Interviewer: The target is a DUF1488 domain-containing protein from Burkholderiales, and the binder is a nanobody.

Target sequence: MSNPPFFHDASGSVRFSVMVGGHPVAASIRRETLLYRFHTSENADPLETFGLHVEEIDAAVLRRLACGSPAPVMLREYDLAVAS

Starting design: EVQLAESGGGLVEPGGSLRLSCAASGRIDDIVAVGWGRQAPGKQRELVATITSDGRIFYVDSVKGRFTISRDNAKNTVYLQMNSLKPEDTAVYYCNALIVLGSGRFSVSWGQGTQVTVSS

A model of the two together, with the target as the first chain:
């Protein structure tokens, strides 16, 4: 069982893992990336925002892995937004 | 190792439909996700749809509602149903597989591609 997500103050990121084929994959997402993608206030709790969008965030990690990115996967705004 | 064979590409009018197939063979037990990427001339390859071994499905926004990925486990085959095709969908479509190597490591295998052309 993977560790629960937590906010890492020094990096300003939520750290979490995604289960892929029974294997935990380490990942992270910056508070700023959560605010950008999900249009939350700067006062919003990043763990709460993460928890509301876990399916989309997990999908972004899987897409990065499928493109050959190594773990740990550090998500960027581009990983969550579709280029127009 | 894993081999992927794509089929089902072709020429279709705008608004038309095509169904792509990706048959997997070899060491398929280690595959944890299968998906489709595409590459238009002069552009970078983009991943458009993925289905995981546990059945989770992801699409990029540009194809949502028009493309459907599905899997037939008995045939080790993944399908991409492409409806409401647009000239912008013209590309070589590649199947890919995410393969677990162990110890948190993964590799990606790509097929050789099948051409899809949407033109009047």
């Amino acid at each position: 069982m993977s560790n629960p997500p937590f906010f890492h103050d020094a990096s300003g990121s939520v750290r979490f893992s995604v289960m892929v084929g029974g294997h935990p994959v380490a990942a992270s997402i910056r508070r700023e990336t959560l605010l950008y993608r999900f249009h939350t206030s700067e006062n919003a709790d990043p763990l709460e925002t993460f928890g509301l969008h876990v399916e989309e965030i997990d999908a972004a990690v899987l897409r990065r892995l499928a493109c050959g990115s190594p773990a740990p996967v550090m998500l960027r705004e581009y990983d969550l937004a579709v280029a127009s | 190792e894993v081999q992927l064979a794509e089929s089902g590409g072709g020429l279709v009018e705008p608004g038309g439909s095509l169904r792509l197939s990706c048959a997997a063979s070899g060491r398929i037990d280690d595959i944890v996700a299968v998906g489709w990427g595409r590459q238009a001339p002069g552009k970078q390859r983009e991943l458009v749809a993925t289905i995981t071994s546990d059945g989770r499905i992801f699409y990029v926004d540009s194809v949502k509602g028009r493309f459907t990925i599905s899997r037939d486990n008995a045939k080790n085959t993944v399908y991409l149903q492409m409806n409401s095709l647009k000239p912008e969908d013209t590309a070589v479509y590649y199947c890919n597989a995410l393969i677990v190597l162990g110890s948190g490591r993964f590799s990606v295998s790509w097929g050789q591609g099948t051409q899809v052309t949407v033109s009047s």

How does the design sit?

Designer: All structures and binding effects here are computed, not measured, and may be mistaken. Numbering runs sequentially along each chain. Against a target helix, framework L47 touches R63, A66 and C67. In CDR2, T52 meets target L62, F58 meets A59, and R56 forms a salt bridge with D58. In CDR3, L98 rests on target L65 and V108 on A66, whose backbone hydrogen-bonds to N96. Along the target's strands and their connecting loop, CDR1's V32 covers V20 and G21, while CDR3's V100 and F106 reach H23 and V25, respectively.

Interviewer: With V32I in CDR1 and S53T in CDR2, would you call the binder stronger or weaker?

Designer: Much stronger, as predicted. The longer I32 keeps target V20 and trades G21 for H23, while T53 grazes G21. Binder T52 gains target V20, F106 gains H23, and D54 hydrogen-bonds to G21's backbone. The fit seems snugger, though neither mutation can take sole credit. This becomes the incumbent, the best design so far.

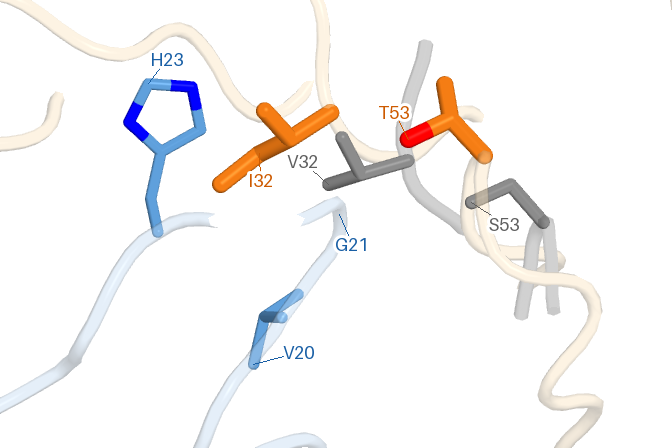
V32I and S53T beside target V20, G21 and H23, with old side chains gray, new ones orange and target residues blue. Only one of the repeated predictions is pictured each time, with dashes for its possible hydrogen bonds; the text counts only contacts that most of the models share.

Interviewer: Tag the mutant with R56L and L98Y: better, worse or tie?

Designer: Far worse, in the prediction. In the incumbent, R56 hydrogen-bonds to target M19's backbone and L98 lies against L65. The mutant has no reliable pose. Leucine's side chain cannot make that bond, and tyrosine may crowd the helix; either could be responsible.

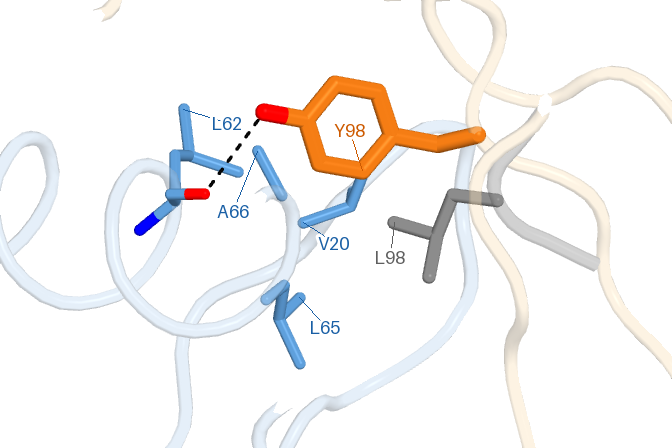
L98Y near target V20, L62, L65 and A66.

Interviewer: Weaker or stronger with F106L alone?

Designer: Predicted to be much weaker. F106 spans target H23, V25, L65 and A71, linking strand, helix and loop. With leucine, no convincing arrangement emerges, suggesting that hydrophobicity alone cannot replace the broad ring.

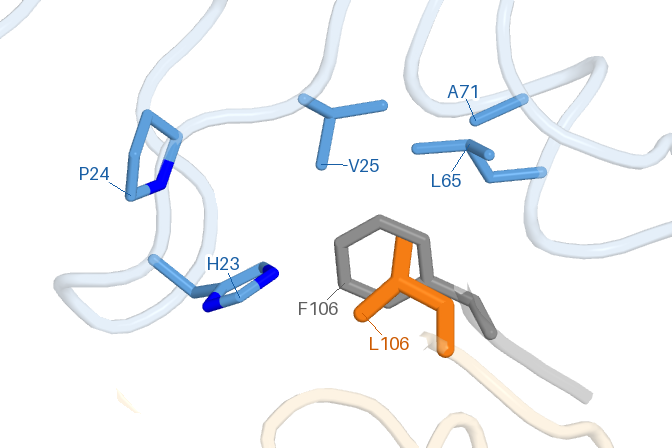
F106L among target H23, P24, V25, L65 and A71.

Interviewer: Do G104P and F106H, both in CDR3, gain affinity?

Designer: No, predicted affinity falls sharply, and the pose is uncertain. G104 only brushes target A71, but proline could restrict the loop. Histidine offers a smaller, more polar ring to F106's largely hydrophobic patch. Their effects cannot be separated.

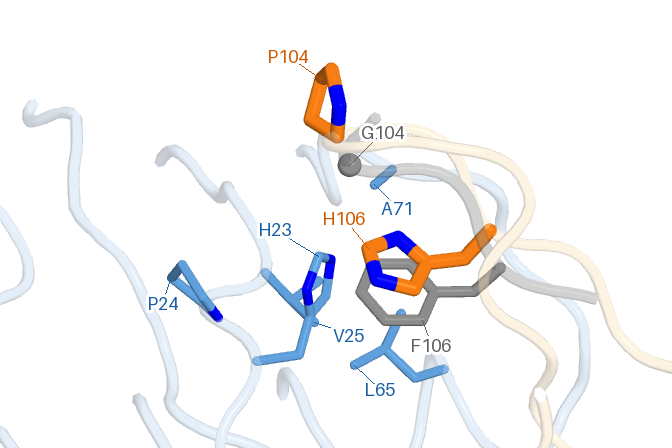
F106H and G104P near target H23, P24, V25, L65 and A71.

Interviewer: After T52Y and F106E, does the binder attach better?

Designer: No, far less well in the model, which cannot place it confidently. Tyrosine may be too large where T52 nestles against target V20 and L62, and glutamate would bring charge beside V25 and L65.

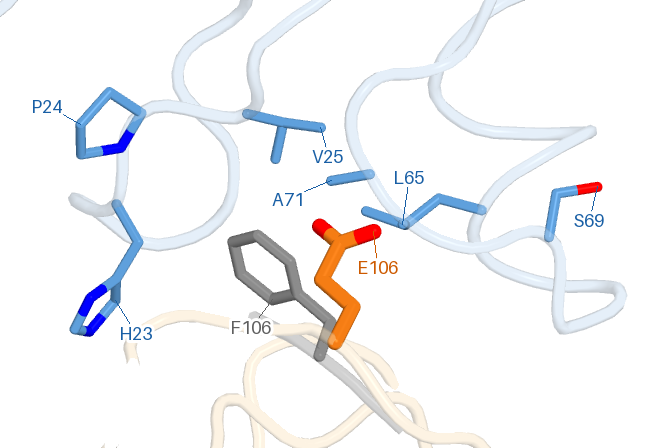
F106E, laid onto the earlier design's pose, with target H23, P24, V25, L65, S69 and A71.

Interviewer: Would you expect I32H and T52F to destabilise the complex?

Designer: Yes, severe destabilisation is predicted, with no dependable pose. I32 and T52 both touch target V20, and two rings may overcrowd that spot. Both mutants with an aromatic at binder position 52 lose, but each carries another mutation.

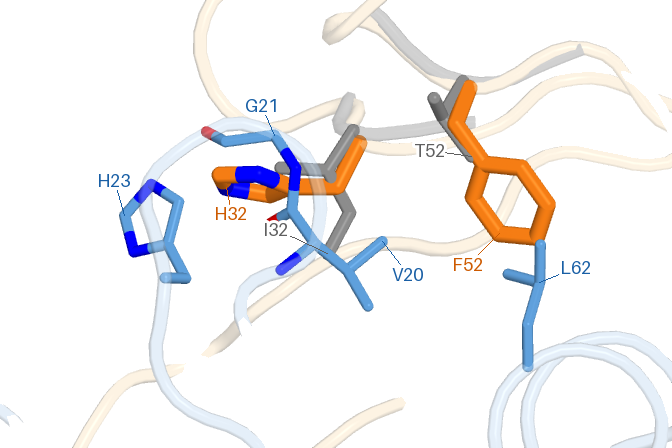
I32H and T52F, laid onto the earlier design's pose, with target V20, G21, H23 and L62.

Interviewer: Would L98F with F106Y make a stronger or weaker binder?

Designer: A much weaker one, by prediction, with its placement unresolved. L98 and F106 share target L65, so enlarging both may leave too little room. Tyrosine's hydroxyl could also lack a partner.

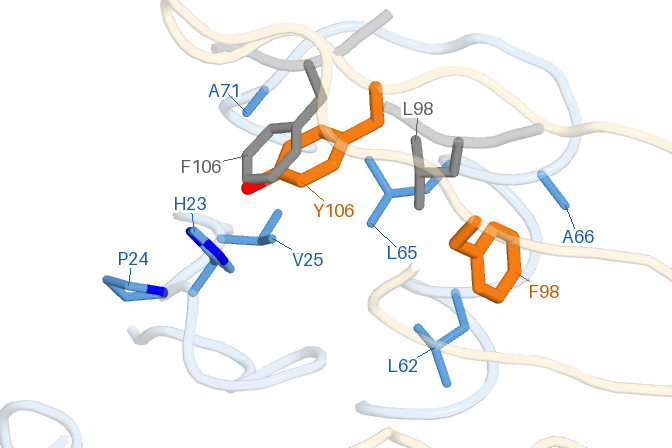
F106Y and L98F around target H23, P24, V25, L62, L65, A66 and A71.

Interviewer: Better, worse or tie for T50I in CDR2 with F106I?

Designer: Worse, as computed. T50 skims target A66, and I50 adds only a faint touch on L62. I106 keeps target H23, V25 and L65 but misses A71, perhaps for lack of reach. Binder R56 regains its salt bridge to target D58, yet the incumbent stays.

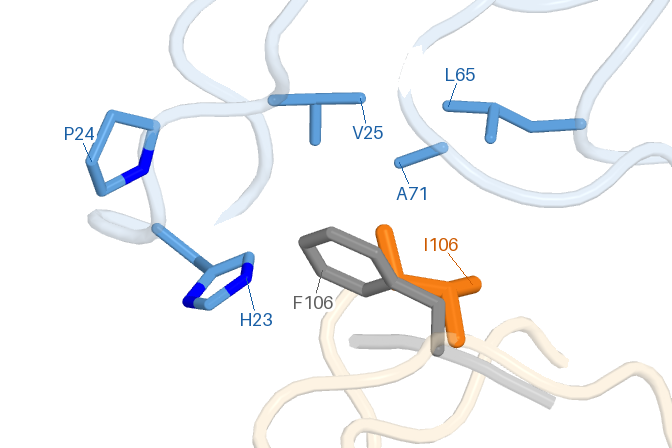
F106I beside target H23, P24, V25, L65 and A71.

Interviewer: Weaker or stronger with V34M in CDR1 and G104N?

Designer: Stronger, the prediction says. Where glycine hardly met target A71, N104 packs against A71 and A26 and hydrogen-bonds to A26's backbone, a natural job for an amide. Binder T50 gains target L62, while F106 loses H23. Position 34 makes no steady contact either way, so N104 is the likelier contributor, though it isn't isolated. Both mutations carry forward.

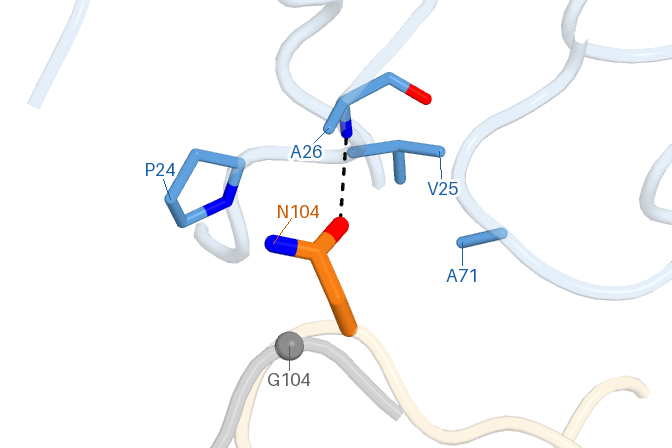
G104N with target P24, V25, A26 and A71.

Interviewer: Is V100N a gain-of-affinity mutation?

Designer: No, it greatly reduces predicted affinity. N100 keeps valine's contact with target H23 and adds a hydrogen bond to it, and the salt bridge from binder R56 to target D58 appears. But N104 loses its hold on target A26 and A71. The new bond may come at the cost of shifting CDR3.

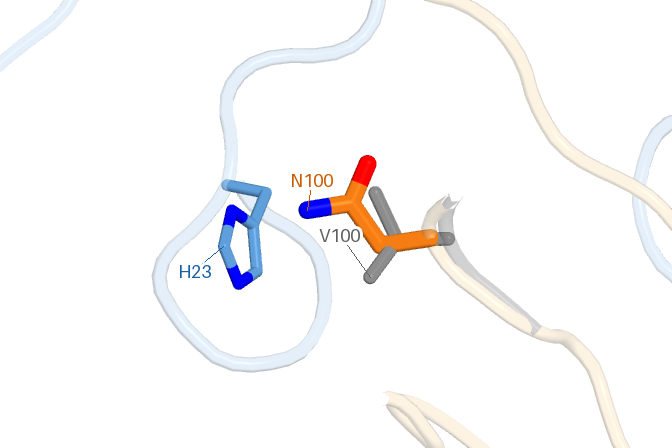
V100N next to target H23.

Interviewer: Does the binder attach better after I32S and N104S?

Designer: No, it is expected to attach far less well, and no trustworthy pose is found. I32 now covers target V20, G21 and H23, while N104 bonds to A26. Serine probably offers too little surface at the first site and too little reach at the second.

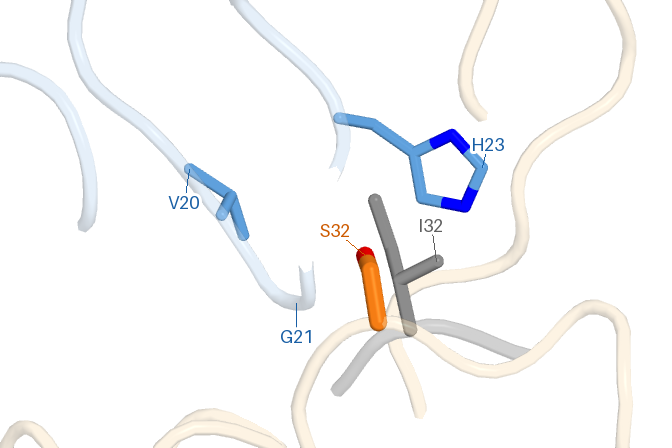
I32S near target V20, G21 and H23.

Interviewer: Would L98G destabilise the complex?

Designer: Yes, badly, according to the prediction, leaving the binding mode unclear. Glycine removes the side chain resting on target L65 and may loosen CDR3. As a lone mutation, it shows that this modest-looking position matters.

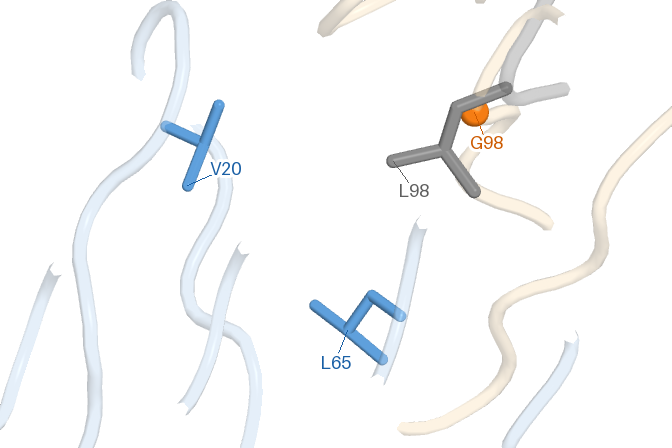
L98G with target V20 and L65.

Interviewer: Would you call the F58L mutant stronger or weaker?

Designer: Stronger, as modelled. In the incumbent, F58 leans on target R63; leucine instead settles against A59 and L62. Its branched side chain seems to suit that nonpolar stretch of helix. This is the new incumbent.

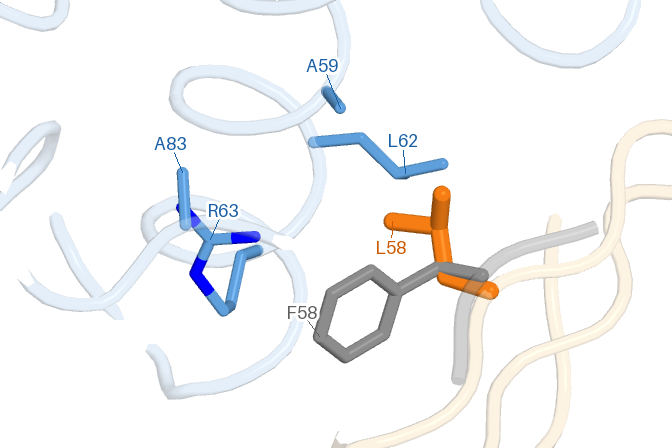
F58L beside target A59, L62, R63 and A83.

Interviewer: How do you tag L58V with N96D?

Designer: Worse, by prediction. V58 retains target A59 and L62 and adds R63. D96, however, loses asparagine's hydrogen bond to target A66's backbone, and binder L47 also loses A66. Aspartate cannot normally donate to a backbone carbonyl, a plausible explanation, though valine may share the blame.

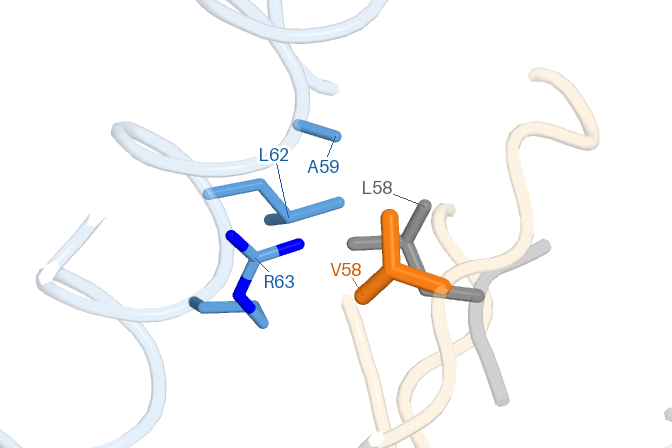
L58V against target A59, L62 and R63.

Interviewer: Weaker or stronger with I32F and D54L?

Designer: Far weaker in the calculation, with no settled pose. Leucine's side chain cannot hydrogen-bond to target G21's backbone as aspartate's can, and phenylalanine may overfill I32's place against V20, G21 and H23.

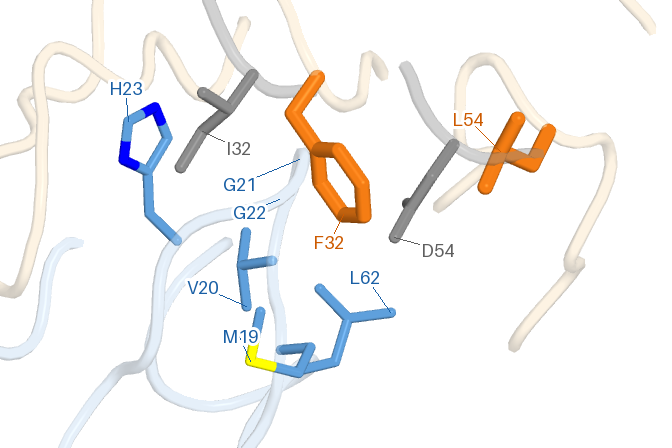
I32F and D54L near target M19, V20, G21, G22, H23 and L62.

Interviewer: Does L58F with F106L raise affinity?

Designer: No, computed affinity drops steeply. F58 returns to target R63, giving up A59 and L62. L106 keeps target V25 but loses L65 and A71, and binder N104 lets go of A26 and A71. Each choice also fares worse in its earlier single comparison, so both probably contribute.

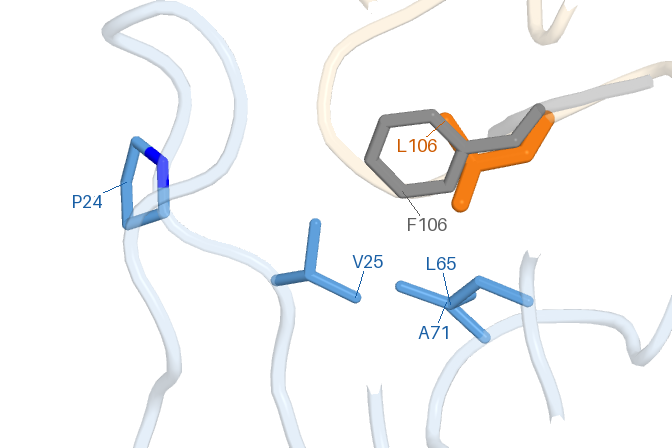
F106L with target P24, V25, L65 and A71.

Interviewer: Which design is best overall?

Designer: The one carrying V32I, V34M, S53T, F58L and G104N. It is predicted to bind far better than the start, with a confidently modelled interface.

Final design: EVQLAESGGGLVEPGGSLRLSCAASGRIDDIIAMGWGRQAPGKQRELVATITTDGRILYVDSVKGRFTISRDNAKNTVYLQMNSLKPEDTAVYYCNALIVLGSNRFSVSWGQGTQVTVSS

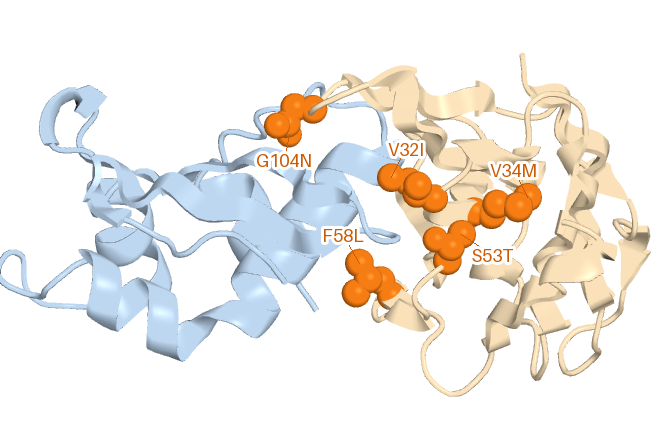
The final complex, with the target pale blue, the binder pale orange and side chains that differ from the start as orange spheres.

Interviewer: What does this target want from a binder?

Designer: The predictions favor well-fitted hydrophobic side chains: I32 against target V20, G21 and H23; L58 against A59 and L62; L98 on L65; V100 on H23; and F106 across V25, L65 and A71. Compact T52 sits by target V20 and L62, while L47 and V108 also cover the helix. Around these, they favor polar groups that bond to the target's backbone: D54 to G21, N96 to A66 and N104 to A26.

The clearest things to avoid are shrinking F106, stripping away L98's side chain and putting asparagine at binder position 100. Paired mutations also caution against rings at binder positions 32, 52 and 98, and against charge at 96 or 106. An extra hydrogen bond or salt bridge is not enough when existing packing is lost.